# Side-chain swaps in a minibinder against a Myb/SANT-like protein

The target is a Myb/SANT-like DNA-binding domain-containing protein from Rhizophagus irregularis.

Target sequence: MAALVPFVPPPPPPFQWTINAARQLIAERRNLHQQFERIANRHHVNAWTIIANRVFAATGFAATSRQCSTKWNTLKRGYENLSRIINNNDDDILIISPNSFNRACFANMNDEFWLQTGNYY

Starting binder sequence: SEEEERELELQVRALYRVLMQTAAKLRRVTARGASPRTIANAYRLYKLWYQDHRAAQRALEAYRAQ

The predicted pose of the binder on its target:
């Protein structure tokens, strides 16, 4: 590899996922859920590479497979926190004002597809 | 396209489902006699999702009108 790289391809977006790209990420993760159930954890990077390519194809948002898997975990945590606030029968944990990003993604995750087992979806 | 309209319809339905969840939460905290602050916070959540649902409805209506 050359020691000089004066002109490199643009990196993935450096700072922020867009809401549109995040929603596409959720959709592509849903589409491949059966594959995630079938394959060993060490091979999940292959499925994340497919997801990254599809998100780019659909939105133009360039993210690596690692950035996609990391964002997915963040989205799941945000969903779980909001779901607890909205759906918990133990009450009085209503001190959070959900930010617009987490609110924008919550409805797209409300089928909780990643918690479903089996190959019927 | 039919796919775009279908995606907008699904978004409206998904947001409506969330709105109903927030309404149910508001009813539960009100019926239990929670503090005014708790009730106000539950109402604020309901209003946020109401606005999001209305925005999705307007987006679908605009798409159909073109």
């Amino acid at each position: 590899m050359a020691a000089l790289v004066p002109f490199v391809p643009p990196p993935p977006p450096p700072f922020q996922w867009t809401i549109n790209a995040a929603r596409q990420l959720i959709a592509e993760r849903r589409n491949l859920h059966q594959q995630f159930e079938r394959i060993a954890n060490r091979h999940h990077v292959n499925a994340w590479t497919i997801i990254a390519n599809r998100v780019f194809a659909a939105t133009g948002f360039a993210a690596t497979s690692r950035q996609c898997s990391t964002k997915w975990n963040t989205l799941k945590r945000g969903y779980e926190n909001l779901s607890r606030i909205i759906n918990n029968n133990d009450d009085d944990i209503l001190i959070i004002s959900p930010n617009s990003f987490n609110r924008a993604c919550f409805a797209n995750m409300n089928d909780e597809f990643w918690l479903q087992t089996g190959n019927y979806y | 396209s039919e796919e775009e309209e279908r995606e907008l319809e699904l978004q409206v339905r998904a947001l409506y489902r969330v709105l109903m969840q927030t309404a149910a939460k508001l009813r539960r905290v009100t019926a239990r006699g929670a503090s005014p602050r708790t009730i106000a916070n539950a109402y604020r959540l309901y209003k946020l999702w109401y606005q999001d649902h209305r925005a999705a409805q307007r987006a679908l209506e605009a798409y159909r009108a073109q």

All structures here are computer models, and all effects on binding are predicted from them rather than measured.

## Step 1. R32E, L48F and D52S

In the starting binder, R32 on helix 1 rests against target D91. On helix 2, L48 touches target P98 and R103, and D52 forms a salt bridge with R103. With all three swapped, the modelled interaction gets much weaker, and no reliable binding arrangement emerges. Placing an acid near D91 and removing the acid beside R103 are both plausible causes. The starting design remains the current lead.

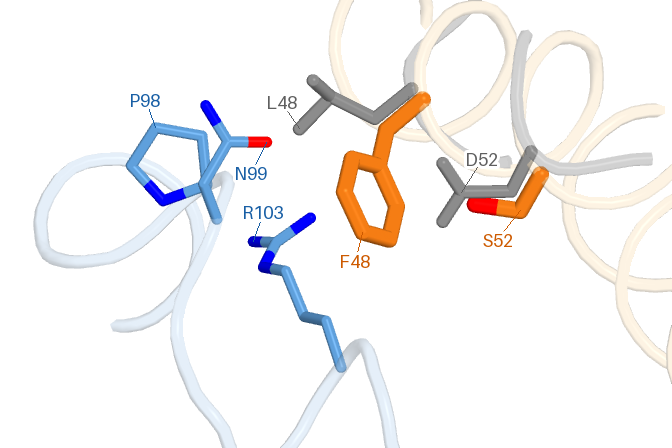
Binder swaps L48F and D52S near target P98, N99 and R103, with old side chains gray, new ones orange and target residues blue. Here and below, any dashes link polar atoms that lie close in one sampled model; the text goes by what most predictions agree on, which may be fewer bonds.

## Step 2. R17K and L48A

Binder R17, on helix 1, only grazes target N110, while L48 lies against target P98 and R103. The modelled interaction gets stronger, and both swaps are kept. K17 stays peripheral, and A48 touches only R103. Binder R32 and N41 gain hydrogen bonds to the target backbone at N89 and I95. A smaller residue 48 may let the helices settle closer, though its effect is not isolated.

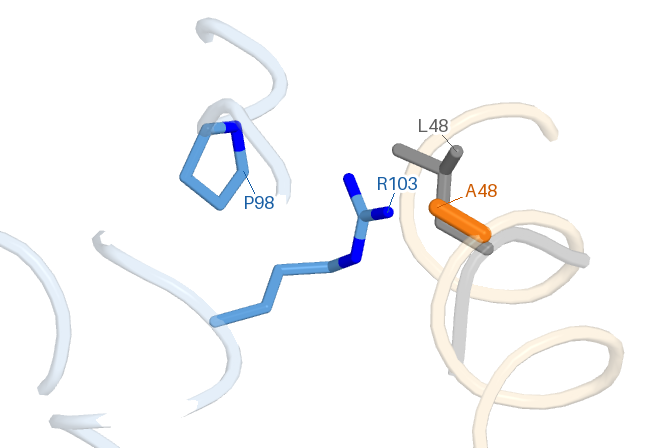
L48A beside target P98 and R103.

## Step 3. Q11T, K25T and N41W

On helix 1, Q11 hydrogen-bonds to target N108, and K25 contacts target I86 while bonding to the backbone of I85 and N88. On helix 2, N41 touches target I95 and bonds to its backbone. The modelled interaction is essentially unchanged, so the lead stands. T11 bonds to target R23, T25 to the I86 backbone, and W41 to the I96 backbone while covering I85 and I95. These gains may offset contacts lost by binder T22, R28 and R32.

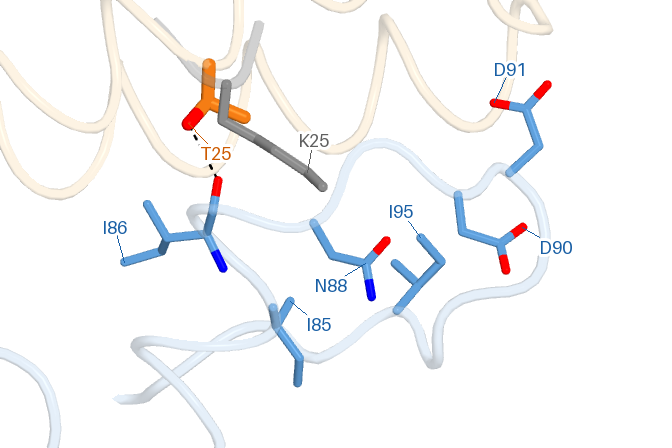
K25T with target I85, I86, N88 and D90.

## Step 4. W49F

Binder W49, on helix 2, sits against target L82, P98, R103 and F106. Swapping it makes little difference to the modelled interaction, and the swap is not kept. F49 retains all these partners except P98, suggesting that a smaller aromatic ring suffices for this largely nonpolar patch.

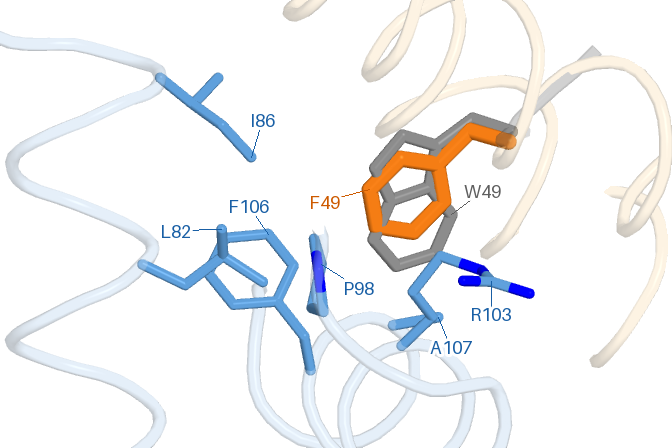
W49F among target L82, P98, R103 and F106.

## Step 5. Q21K and W49R

Q21, on helix 1, hydrogen-bonds to target N87 and N110, and W49 covers the patch around target F106. The modelled interaction weakens sharply, leaving the binder's placement uncertain, and the pair is discarded. Arginine would bring positive charge onto nonpolar surface beside target R103, but the loss of Q21 could also matter.

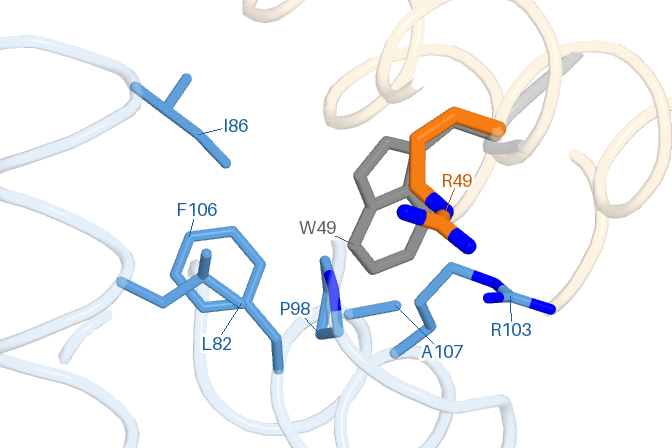
W49R overlaid on the current lead's pose, near target L82, R103 and F106.

## Step 6. A42Q

Binder A42, on helix 2, makes only marginal contact with target I95. The swap strengthens the modelled interaction and joins the current lead. Q42 hydrogen-bonds to the backbone of target I85, which alanine's methyl group cannot do. This added anchor probably outweighs the contacts that binder R28 and R32 give up.

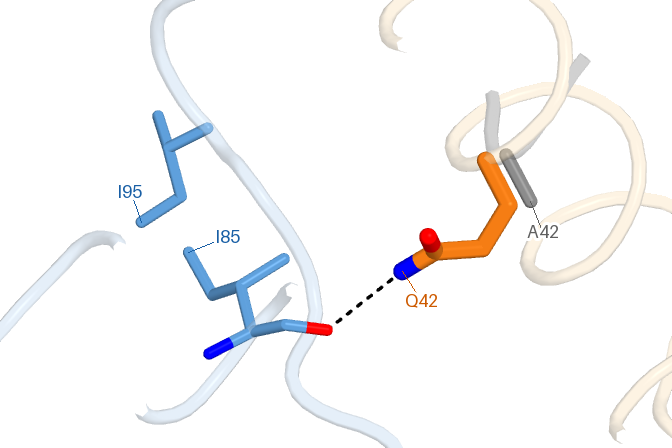
A42Q near target I85 and I95.

## Step 7. L15K

Binder L15, on helix 1, rests on target A107. With lysine there, the modelled interaction is far weaker and no dependable complex is predicted, so leucine stays. The likely cost is putting a charged group against a small nonpolar side chain, with target arginines nearby.

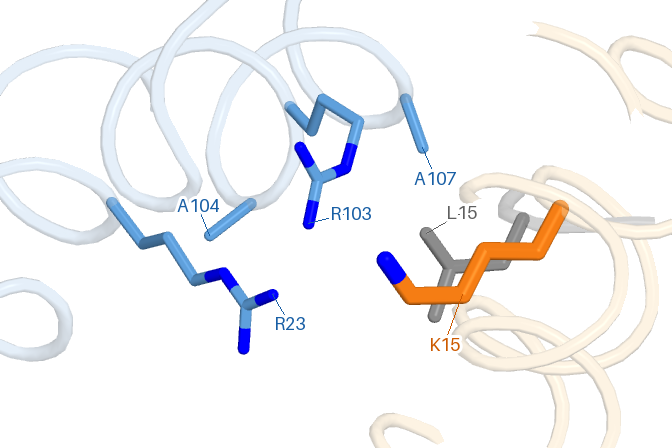
L15K with target R23, R103, A104 and A107.

## Step 8. K25N and T38H

K25 lies along target I86 and bonds to the backbone of I85, N88 and D90, while T38, on helix 2, touches target D91. The modelled interaction gets weaker, and neither swap is retained. H38 bonds to target D91 and the N88 backbone, but N25 bonds only to the I86 backbone. Histidine's new contacts may not compensate for losing lysine's reach into the loop.

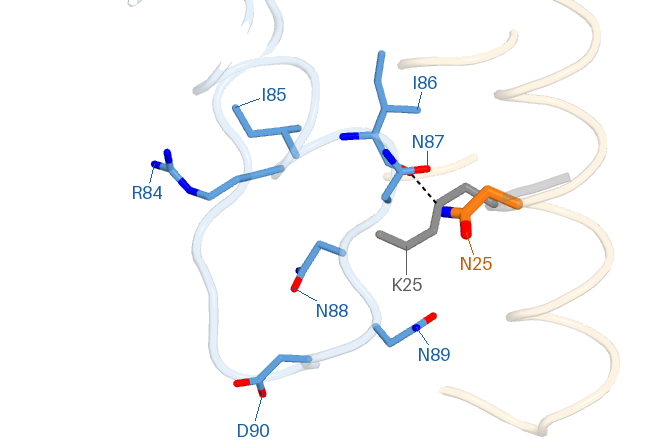
K25N beside the target segment from R84 to D90.

## Step 9. Q11D

In the current lead, binder Q11 rests against target R23. A stronger modelled interaction follows, and D11 is carried forward. The aspartate forms a salt bridge with R23, so charge pairing is the likely gain. Binder R32 and T38 also pick up backbone hydrogen bonds at target D90 and D91.

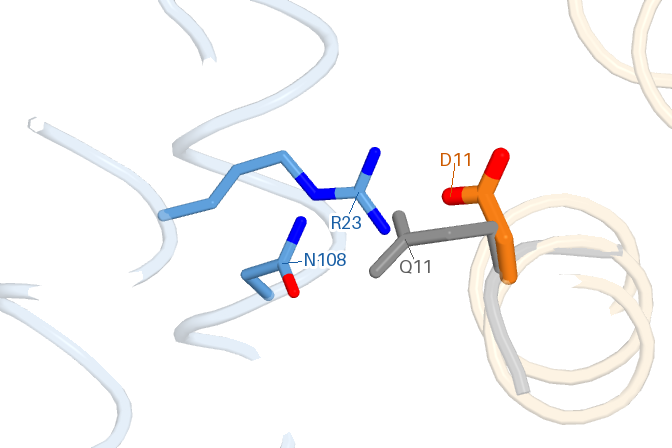
Q11D near target R23 and N108.

## Step 10. R37V and W49T

R37, on helix 2, touches target I93, and W49 contacts target I86, P98, R103 and F106. The modelled interaction becomes much weaker, with no well-defined docking, and the lead is unchanged. Threonine is probably too small to replace an aromatic ring on this patch, although R37V may share the blame.

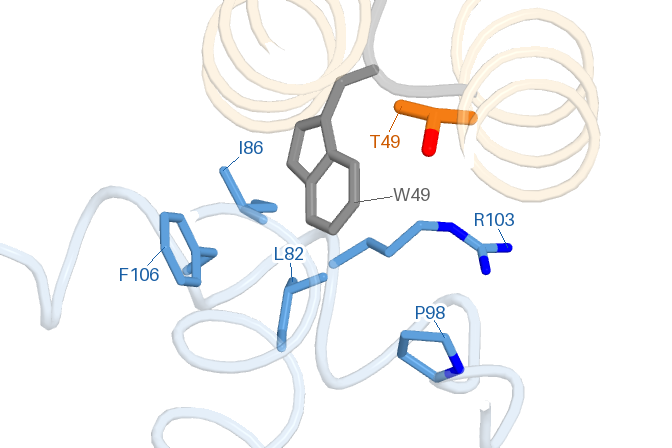
W49T among target I86, P98, R103 and F106.

## Step 11. K25M, R32P and D52L

K25 bonds to the target backbone at I85, N88 and D90. R32 bonds to target N89 and D90 and pairs with D91, and D52 pairs with target R103. These swaps greatly weaken the modelled interaction and are dropped. No trustworthy structure results, but all three remove charged groups that have partners, and proline may also distort helix 1.

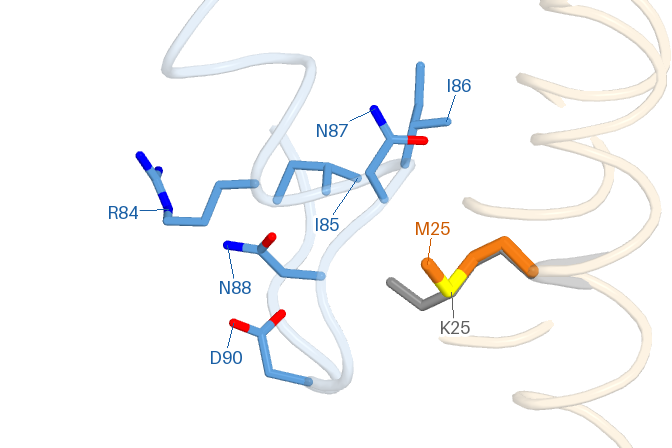
K25M overlaid on the current lead's pose, near target I85, I86, N88 and D90.

## Step 12. V18I and N41Y

V18, on helix 1, nestles against target F106, A107 and N110, while N41 touches target I93. The modelled interaction is much weaker, so the current lead holds. I18 keeps the same partners, and Y41 moves to target I85 and the I96 backbone. Binder A14 and Q21 lose their contacts with A107 and N110. Extra bulk at 18 may lift the helix, but the contacts do not clearly explain so large a drop.

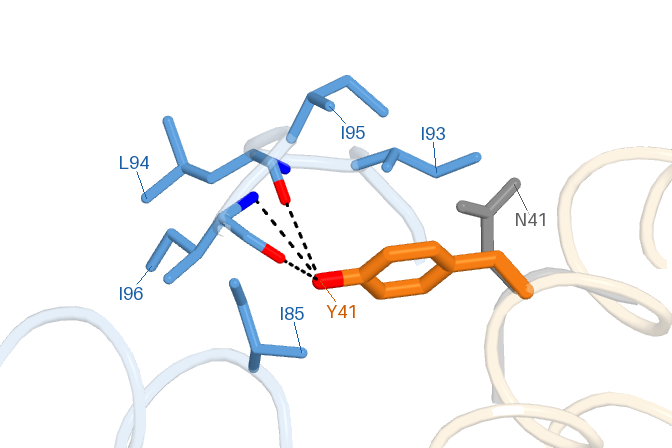
N41Y with target I85, I93, I95 and I96.

## Step 13. Q21E and K25F

Q21 hydrogen-bonds to target N110, and K25 bonds to the target backbone at I85, N88 and D90. Here the modelled interaction weakens greatly, the binder finds no convincing position, and both swaps are set aside. Neither new side chain normally donates a hydrogen bond, which may explain the result.

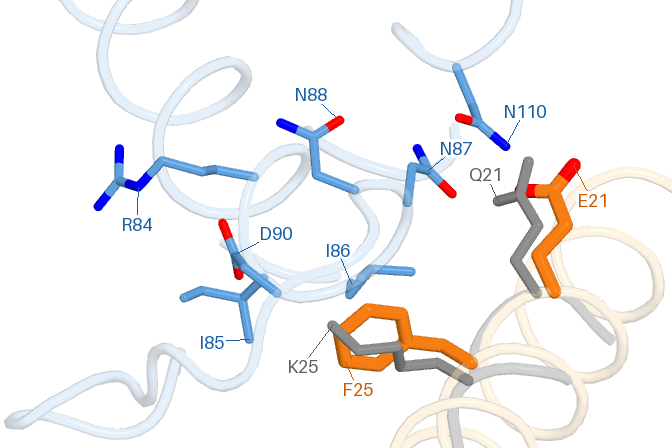
K25F and Q21E overlaid on the current lead's pose, near target I86, N88, D90 and N110.

## Step 14. D11S, K17M and K25G

D11 pairs with target R23, K17 brushes target N110, and K25 holds the backbone around target N88. The result is a far weaker modelled interaction, and the lead stays. S11 has no lasting partner, M17 remains marginal, and G25 scarcely reaches target I86 and N89. Binder R28 gains backbone bonds, apparently too little to replace the two lost anchors.

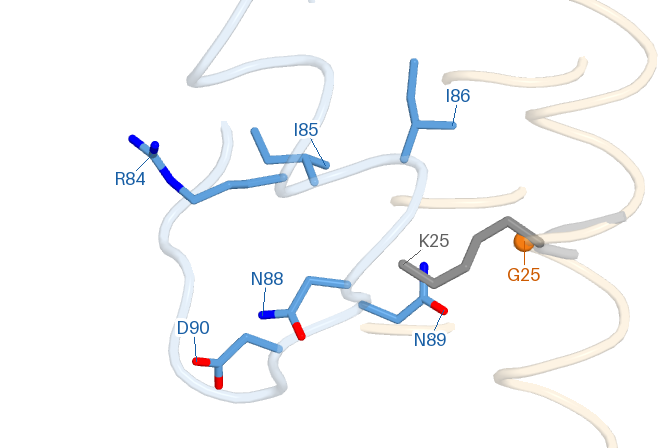
K25G near target I85, I86, N88 and N89.

## Step 15. A14R, R28Y and W49F

On helix 1, A14 touches target A107 and R28 skims target residues I86 to N89. W49 contacts target I86, P98, R103 and F106. The modelled interaction gets stronger, and all three swaps enter the current lead. R14 keeps the A107 contact and bonds to target N108, despite lying near the like-charged target R30. Y28 rests on N89, and F49 on I86 and R103. Since W49F alone was neutral earlier, the gain probably comes from R14, Y28 or both.

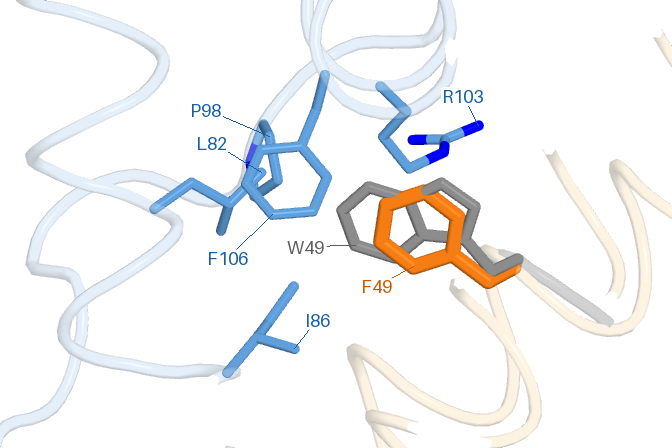
W49F with target I86, P98, R103 and F106.

## Step 16. L15F and K25L

L15 sits on target A107, and K25 maintains its backbone bonds at target I85, N88 and D90. The pair weakens the modelled interaction and is not adopted. F15 spreads over target A104 and A107, while L25 touches I86 and N87 without hydrogen bonding. The binder shifts, and Q42 loses its bond to target I85, suggesting that added nonpolar contact does not replace these polar anchors.

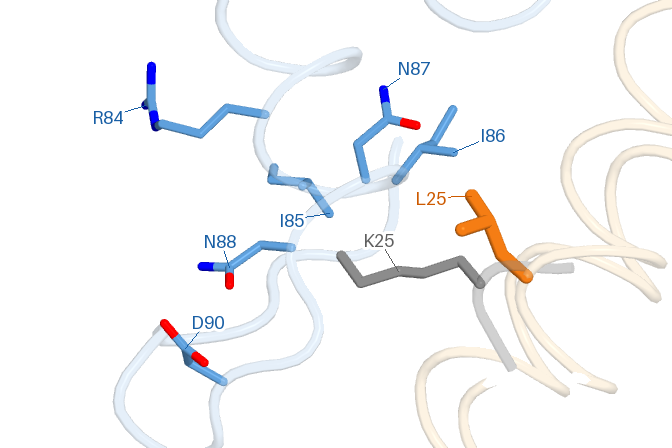
K25L beside target I85, I86, N87 and N88.

## Step 17. E7L and D52S

E7, on helix 1, has no consistent contact with the target, whereas D52 forms its salt bridge with target R103. The modelled interaction gets much weaker, leaving the lead in place. Neither new residue engages the target, and the distant links from binder D11 to R23 and R14 to N108 also vanish. Losing D52 is the likelier cause, in line with steps 1 and 11, although it is never swapped alone.

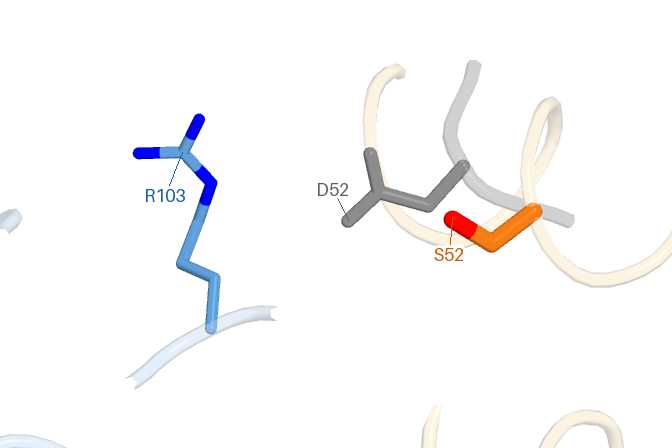
D52S opposite target R103.

## Step 18. Q42M

Binder Q42 hydrogen-bonds to the backbone of target I85. Methionine gives a weaker modelled interaction, so glutamine is retained. M42 leans on target I95 but cannot donate that bond, and binder R14 loses hold of target N108. Together with step 6, this suggests that the amide matters more than side-chain length alone.

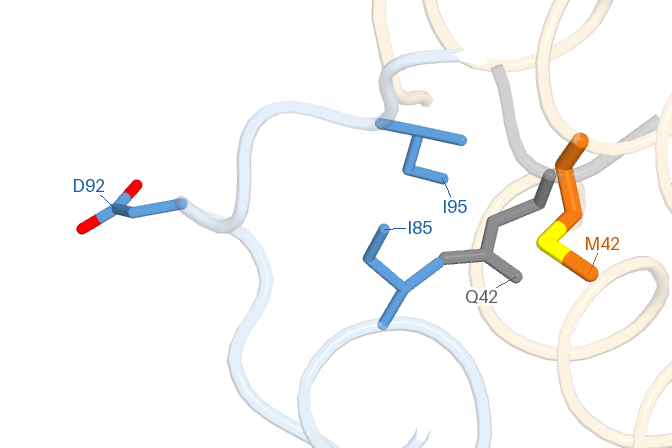
Q42M near target I85, D92 and I95.

## Final design and target preferences

The best design is the lead from step 15, carrying Q11D, A14R, R17K, R28Y, A42Q, L48A and W49F. Its interface is modelled with confidence, and its predicted interaction is far stronger than that of the starting binder.

Final binder sequence: SEEEERELELDVRRLYKVLMQTAAKLRYVTARGASPRTIANQYRLYKAFYQDHRAAQRALEAYRAQ

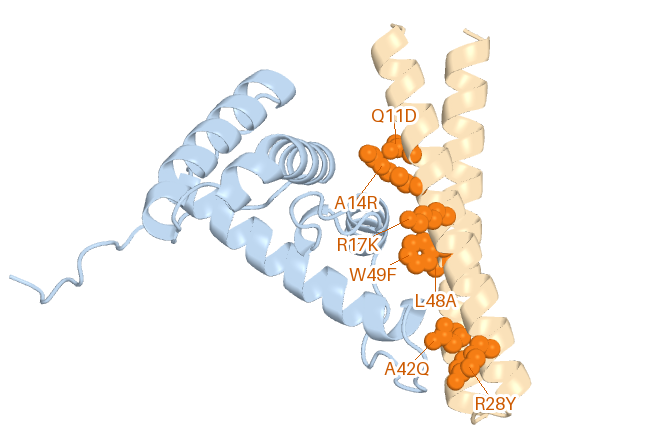
The final complex, with the target pale blue, the binder pale orange and side chains that differ from the start as orange spheres.

The predictions favor acidic binder residues at 11 and 52, paired with target R23 and R103. Between them, they favor nonpolar L15 and V18 against target A107, an aromatic ring at 49 near target I86 and R103, and possibly a small residue at 48. Along target I85 to D91, the preferred partners are hydrogen-bond donors with reach: K25 and Q42 for the backbone, and R32 for D91. Binder Q21 at target N110, R14 at N108 and Y28 at N89 complete the favored set, though none is tested alone.

The clearest swaps to avoid are lysine at 15 and methionine at 42. Combined swaps also argue against removing D52, giving up the ring at 49, or replacing K25, whose loss is tolerated only in the variant carrying T11, T25 and W41.